The binder covers a surface of a Fructobacillus GNAT family acetyltransferase that runs from a helix bearing aromatic and basic side chains, across a glycine-rich loop, to the neighboring strands. It is a 71-residue minibinder that meets this surface with its first and third helices and its C-terminal tail.

Target: MQFISLNQNNHDYWETIYREAFPASERIAFQELKQKAANHDQIKMVVLVDGEQNVGIAYFVDIKEKAFVLYLAVDQSIRGRGIGGQTLSALKDHYPKGIILESESTLEGADNQQQRKARYHFYLKNGFIDTKKITHNMGRDFHLLTTNLACSVADYLSSMKILGQRTSVT

Starting binder: MEYAYEFLEILYELGRQREGDREARELYERLKDLLDRYARGMSEEEFEREFDEFFDEFDDFLWRYFPGGRP

This is the structural model for those sequences.
């Protein structure tokens, strides 16, 4: 699997998948994401490519051999391939000191509780460890997960600062 | 092994919802059959292999019906 930076040929694809995957009222504007990635070398805005096929998108902060993944989405039209797991495997190969991400908190009885549990346990099956830290940003709580416990709260906080996002950790 | 029962409960409850309900029910029945065969003496190695095959289908289901994961 390859990560292809945003360009004129894949621009519309990235925006389409992004808008389909994330609620409009709670997502960072596409133009803001694009502008931040253009202004910060550490911010990676990529299309996920398997062979010659676009299979999804990612938006993440490169911290050398670590990464913090803000957004990950798989193309809903893709069938029978386990693309989520392949993407996480490719990220782990590229960032051997660890991947950090947030999964919506399963600690409260939300309307989408089973969706939250499904995603949380999906990450655990893919080799993520629950740090037992809860993050709060954009009005929501998240489990802070990592593939390597050497990834620190400081790594997370510095990544969010680069992204211009206010957050707290408890 | 305990993690497999988490997926069983999740799929049961998702099968009671409108979005993706048929596919969730199919995955539920598949996982339930696997767990029943394991309880009847399936080896640990065969269980893990079949669970990984199941999990690729769960992966596709998850990202098809609940794409994305945060704002």
């Amino acid at each position: 699997m390859q990560f292809i930076s945003l360009n004129q040929n894949n621009h519309d694809y990235w925006e389409t998948i992004y808008r389909e995957a994330f609620p409009a009222s709670e997502r960072i504007a596409f133009q803001e994401l694009k502008q931040k990635a253009a202004n910060h070398d550490q911010i990676k805005m990529v299309v996920l490519v398997d062979g010659e096929q676009n299979v999804g998108i990612a938006y993440f902060v490169d911290i050398k051999e670590k990464a913090f993944v803000l957004y990950l989405a798989v193309d809903q039209s893709i069938r029978g391939r386990g693309i989520g797991g392949q993407t996480l495997s490719a990220l782990k190969d590229h960032y051997p000191k660890g991947i950090i991400l947030e999964s919506e908190s399963t600690l409260e009885g939300a309307d989408n509780q089973q969706q939250r549990k499904a995603r949380y346990h999906f990450y655990l099956k893919n080799g993520f460890i629950d740090t037992k830290k809860i993050t709060h940003n954009m009005g929501r709580d998240f489990h802070l997960l990592t593939t390597n416990l050497a990834c620190s709260v400081a790594d997370y906080l510095s990544s969010m600062k680069i992204l211009g996002q206010r957050t707290s950790v408890t | 092994m305990e993690y497999a029962y988490e997926f069983l409960e999740i799929l049961y409850e998702l099968g009671r919802q409108r979005e993706g309900d048929r596919e969730a029910r199919e995955l539920y029945e598949r996982l339930k059959d696997l767990l029943d065969r394991y309880a009847r003496g399936m080896s640990e190695e065969e269980f893990e292999r079949e669970f990984d095959e199941f999990f690729d289908e769960f992966d596709d289901f998850l990202w098809r019906y609940f794409p994305g994961g945060r704002p």

All structures and outcomes here come from computational prediction, not measurement. Each candidate is compared with the parent sequence, the best design up to that point.

## Candidate 1: positions 51 and 56

F51H + D56N makes predicted affinity far lower. Binder Phe51 rests against target Lys125, whereas histidine hardly reaches it, and the salt bridge from binder Asp52 to that lysine disappears. Position 56 only grazes target Gly82 either way. The loosened hold on Lys125 is a plausible cause, though the mutations are not separated.

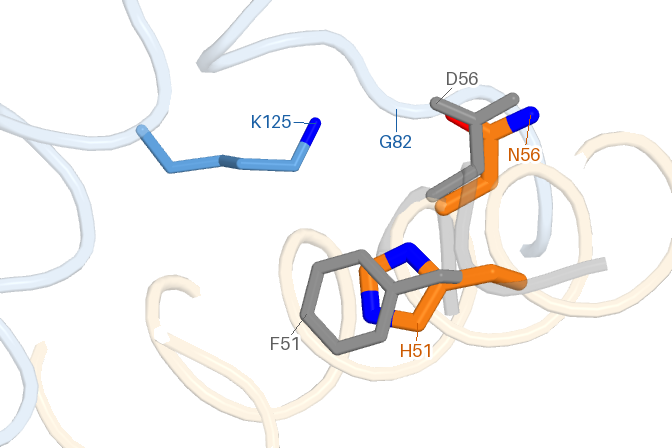
F51H + D56N near target Gly82 and Lys125, with old side chains in gray, new ones in orange and target residues in blue. The close-ups each come from a single predicted structure, whose polar contacts are dashed; the text follows the consensus of the predictions, so the two can differ.

## Candidate 2: position 55

F55L is strongly disfavored by the calculation. In the parent sequence, binder Phe55 lies against target Phe122 and Lys125; with leucine, no reliable pose emerges. Hydrophobicity alone seems insufficient where a broad, flat ring can cover both neighbors.

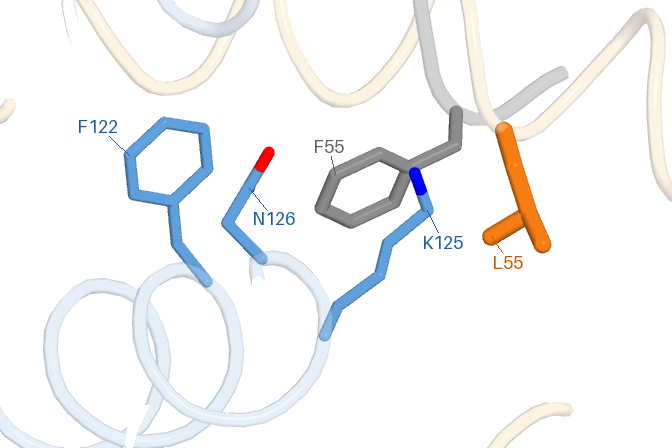
F55L beside target Phe122, Lys125 and Asn126.

## Candidate 3: positions 67 and 71

With P67V + P71T, the modelled interaction gets much weaker. Binder Pro67's packing on target Ala21 and Gln76 gives way to a backbone hydrogen bond with Gln115. Binder residue 71 moves from target Met138, Arg140 and Phe142 to the strands around Leu70 and Leu101, hydrogen-bonding to the Glu102 backbone. Removing both prolines may loosen the tail more than these new contacts repay.

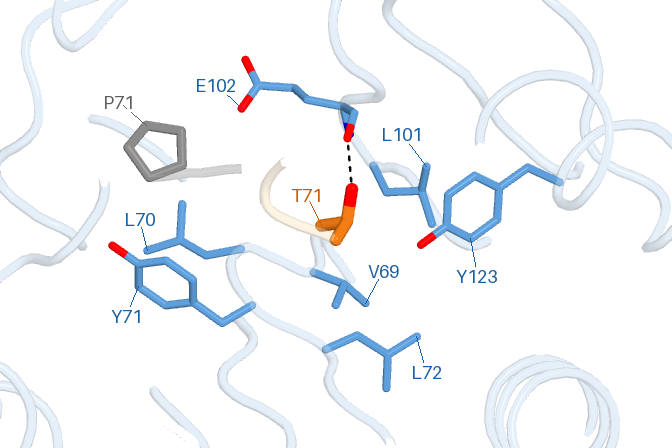
P71T near target Leu70, Leu101 and Glu102, with the old binder laid onto the new pose.

## Candidate 4: positions 70 and 71

R70L + P71L leaves predicted binding essentially unchanged. Binder Arg70 gives up a salt bridge to target Glu102 and a hydrogen bond to Asn137, but also escapes the like charge of Arg140. Leu70 and Leu71 of the binder touch target Phe142 and Tyr71, respectively, and binder Gly68 gains a backbone bond to target Ala21. Gains and losses may cancel; the parent sequence stays.

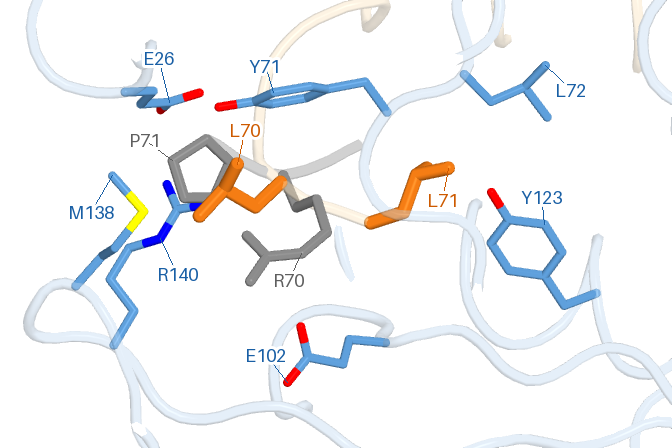
R70L + P71L near target Tyr71, Glu102, Met138 and Arg140.

## Candidate 5: positions 59 and 66

D59M + F66Y ranks far worse, and the model cannot place the binder reliably. Binder Asp59 normally hydrogen-bonds to the backbone of target Gly84 and Gly85 at the start of a helix, a natural site for a carboxylate. Methionine cannot substitute chemically, but the hydroxyl added to binder Phe66, which contacts target Gln115, could also contribute.

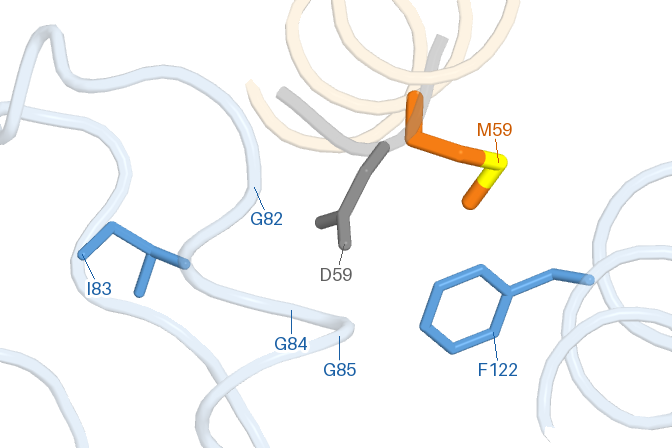
D59M beside target Gly82, Gly84, Gly85 and Phe122.

## Candidate 6: position 20

Predicted affinity is higher with G20Y. Neither glycine nor tyrosine at this binder loop position makes steady contact with the target, and binder Pro71 even loses its contact with target Phe142. The contacts do not explain the gain. G20Y is carried into the parent sequence.

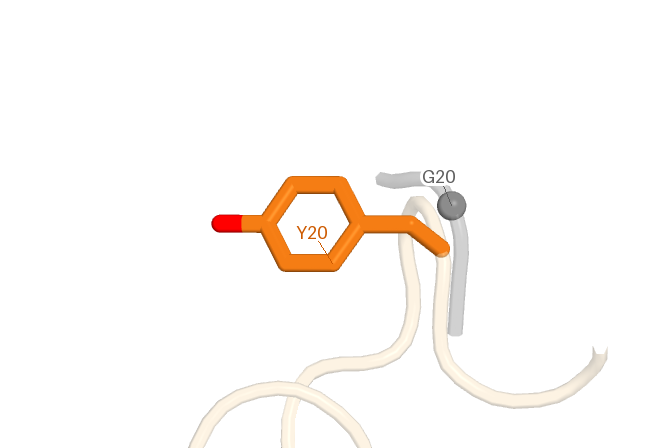
G20Y, with no target residue close enough to be drawn.

## Candidate 7: positions 57 and 60

The calculation rates E57Y + D60L about level with the parent sequence, so the pair is not kept. Binder Asp60 loses its hydrogen bonds to the backbone of target Arg81 and Gly82, with leucine leaning on Arg79 and Arg81 instead. Binder Tyr57 packs against and hydrogen-bonds to Arg81, which the glutamate did not steadily reach, possibly compensating.

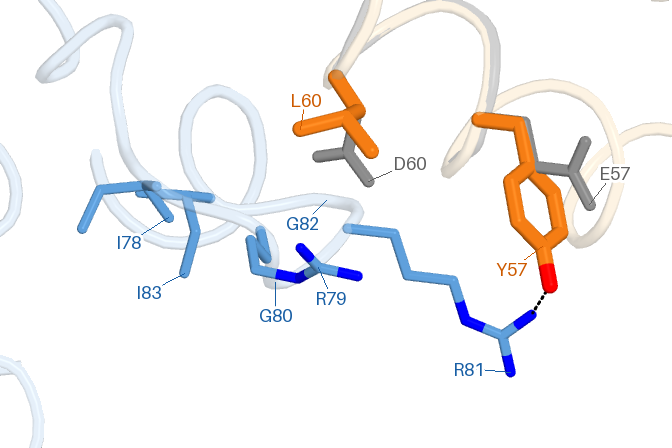
E57Y + D60L along target Arg79, Gly80, Arg81 and Gly82.

## Candidate 8: position 67

P67V on its own reduces predicted binding. Valine still touches target Ala21 but loses proline's packing on Gln76 and backbone hydrogen bond with Val74. Binder Arg64's bond to target Gln76 also goes, as it did in candidate 3. Proline's constrained backbone probably positions this stretch.

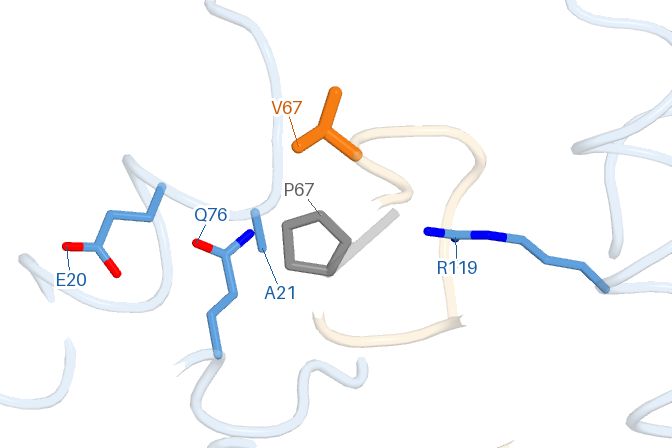
P67V near target Ala21, Gln76 and Arg119, with the old binder laid onto the new pose.

## Candidate 9: positions 3 and 64

Y3Q + R64E is disfavored by the calculation. This is despite binder Glu64 replacing a like-charge encounter with target Arg79 by a salt bridge, and binder Gln3 packing on target Lys125, which tyrosine only brushed. Binder Phe58 does lose contact with target Phe122, but the local contacts offer no clear explanation.

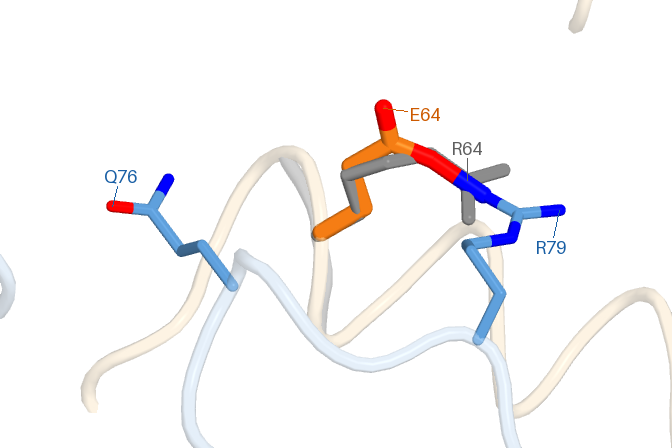
R64E beside target Gln76 and Arg79.

## Candidate 10: positions 7 and 63

Predicted affinity falls steeply with F7Y + W63Q, and no dependable pose remains. Binder Trp63 fills a site bounded by target Leu72, Ala73, Val74, Gly84, Arg119 and Phe122, which a smaller, polar glutamine would fill poorly. That seems the likelier cause, although the change to binder Phe7, against target His121, is not tested alone.

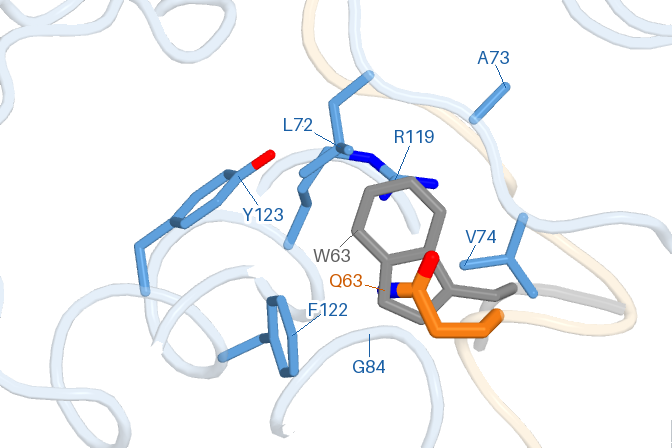
W63Q among target Leu72, Val74, Gly84, Arg119 and Phe122.

## Candidate 11: position 67

The modelled interaction gets weaker with P67E. Glutamate touches target Ala21 and Pro23, and its backbone bonds to Arg119, but proline's contacts with Val74 and Gln76 vanish. As with valine, binder Phe58 also leaves target Phe122. Two very different replacements now point to the value of proline's shape.

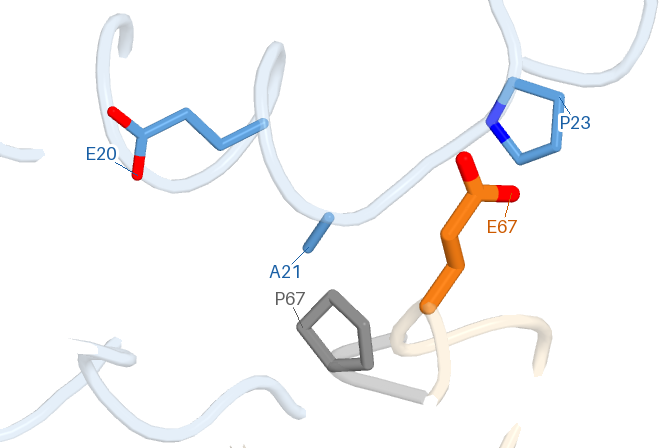
P67E near target Glu20, Ala21 and Pro23, with the old binder laid onto the new pose.

## Candidate 12: positions 55 and 60

F55V + D60W greatly reduces predicted binding. Binder Val55 reaches target Lys125 but no longer Phe122, while binder Trp60 trades aspartate's hydrogen bonds to the glycine-rich loop for packing on target Arg79. Given candidate 2, losing the ring at 55 could be enough, though tryptophan may add to the cost.

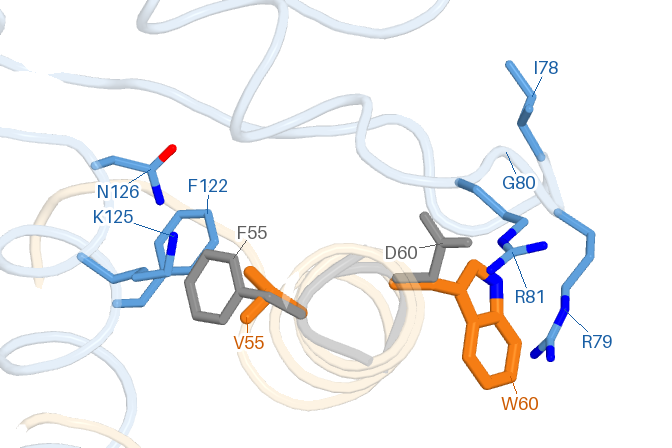
F55V + D60W near target Arg79, Arg81, Phe122 and Lys125.

## Candidate 13: position 66

F66S ranks worse. Serine keeps the backbone hydrogen bond to target Arg119 and adds one through its side chain, but binder Phe66's packing on target Gln115 is gone. A small polar contact apparently does not replace the surface that the ring covers.

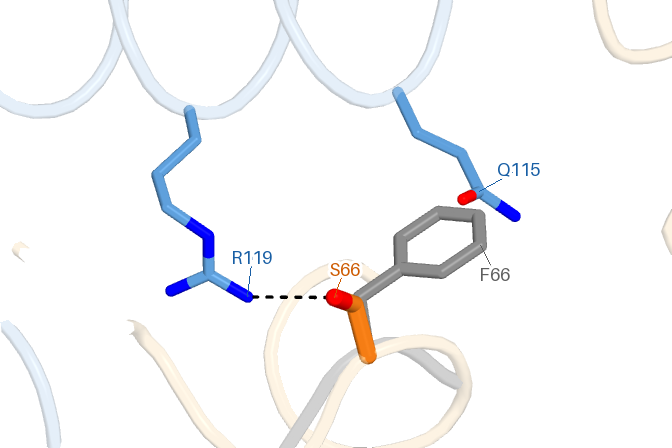
F66S beside target Gln115 and Arg119.

## Candidate 14: positions 56 and 71

Predicted binding improves with D56L + P71A. Binder Leu56, like the aspartate before it, scarcely meets target Gly82. Binder Pro71 touched only target Tyr71, whereas alanine nestles against Val69, Leu72 and Leu101 and forms backbone hydrogen bonds with Leu70 and Glu102. Unlike proline, alanine has a backbone NH available for strand pairing. This may explain the gain, but neither mutation is isolated. Both join the parent sequence.

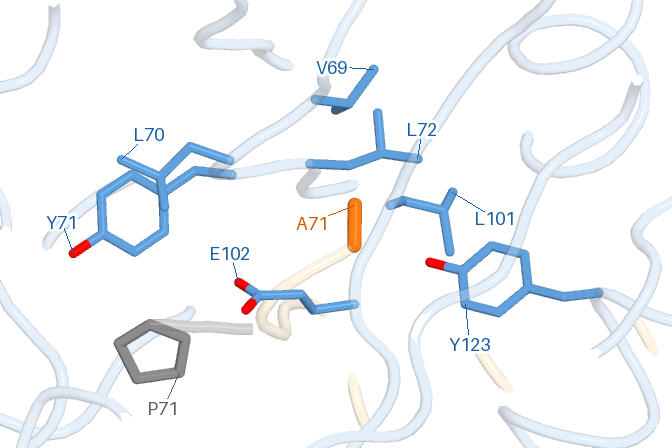
P71A among target Val69, Leu70, Leu72, Leu101 and Glu102, with the old binder laid onto the new pose.

## Candidate 15: positions 10 and 59

I10L + D59L makes the modelled interaction far weaker and leaves the binder's placement uncertain. Binder Ile10 had packed on target Lys117 and Ala118, and leucine could fit there differently. The stronger suspect is losing binder Asp59's hydrogen bonds to target Gly84 and Gly85, as in candidate 5, though both candidates carry a second mutation.

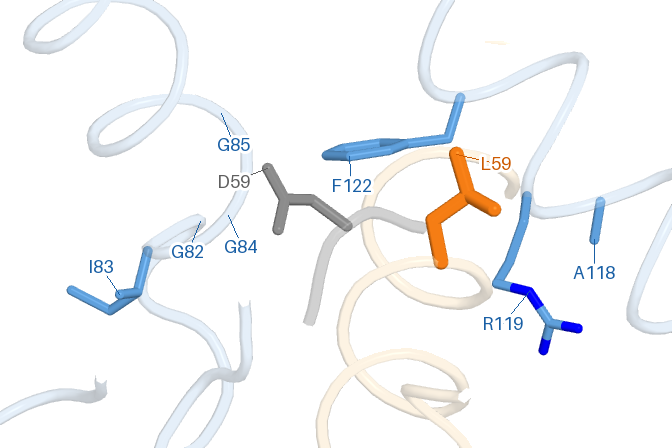
D59L beside target Gly82, Gly84, Gly85 and Phe122.

## The resulting design

The best design combines G20Y + D56L + P71A. It ranks better than the start and has a confidently predicted interface.

Final binder: MEYAYEFLEILYELGRQREYDREARELYERLKDLLDRYARGMSEEEFEREFDEFFLEFDDFLWRYFPGGRA

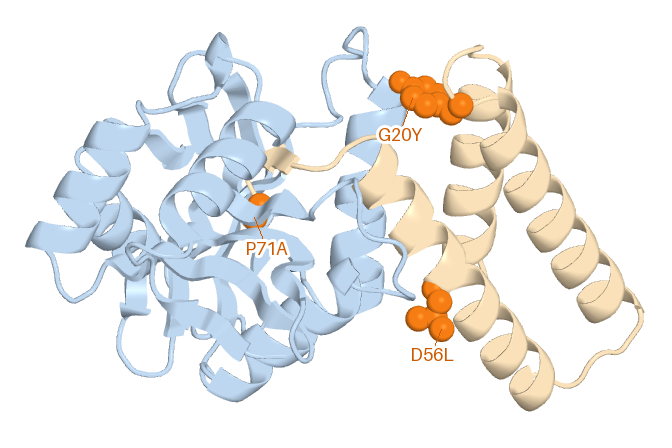
The whole final complex, with the target in pale blue, the binder in pale orange and side chains that differ from the start as orange spheres.

## What this target wants

The predictions favor large hydrophobic groups around target Phe122, supplied by binder Phe55, Phe58, Leu62 and Trp63. Single mutations support keeping the ring at 55, the ring at 66 against target Gln115, and Pro67 beside target Ala21 and Gln76.

Paired mutations suggest retaining binder Trp63, Asp59 against the target Gly84 and Gly85 backbone, and Phe51 with Asp52 at target Lys125. At the tail, the calculation favors Ala71 pairing with the target strands, tested together with Leu56. Binder Tyr20 also helps the prediction, for reasons the interface does not reveal.

Binder positions 57, 60 and 70 appear more flexible, at least in the combinations that left predicted binding unchanged. The changes to avoid are shrinking the interface aromatics, making position 59 hydrophobic and replacing Pro67. An added salt bridge or hydrogen bond does not by itself ensure higher predicted affinity.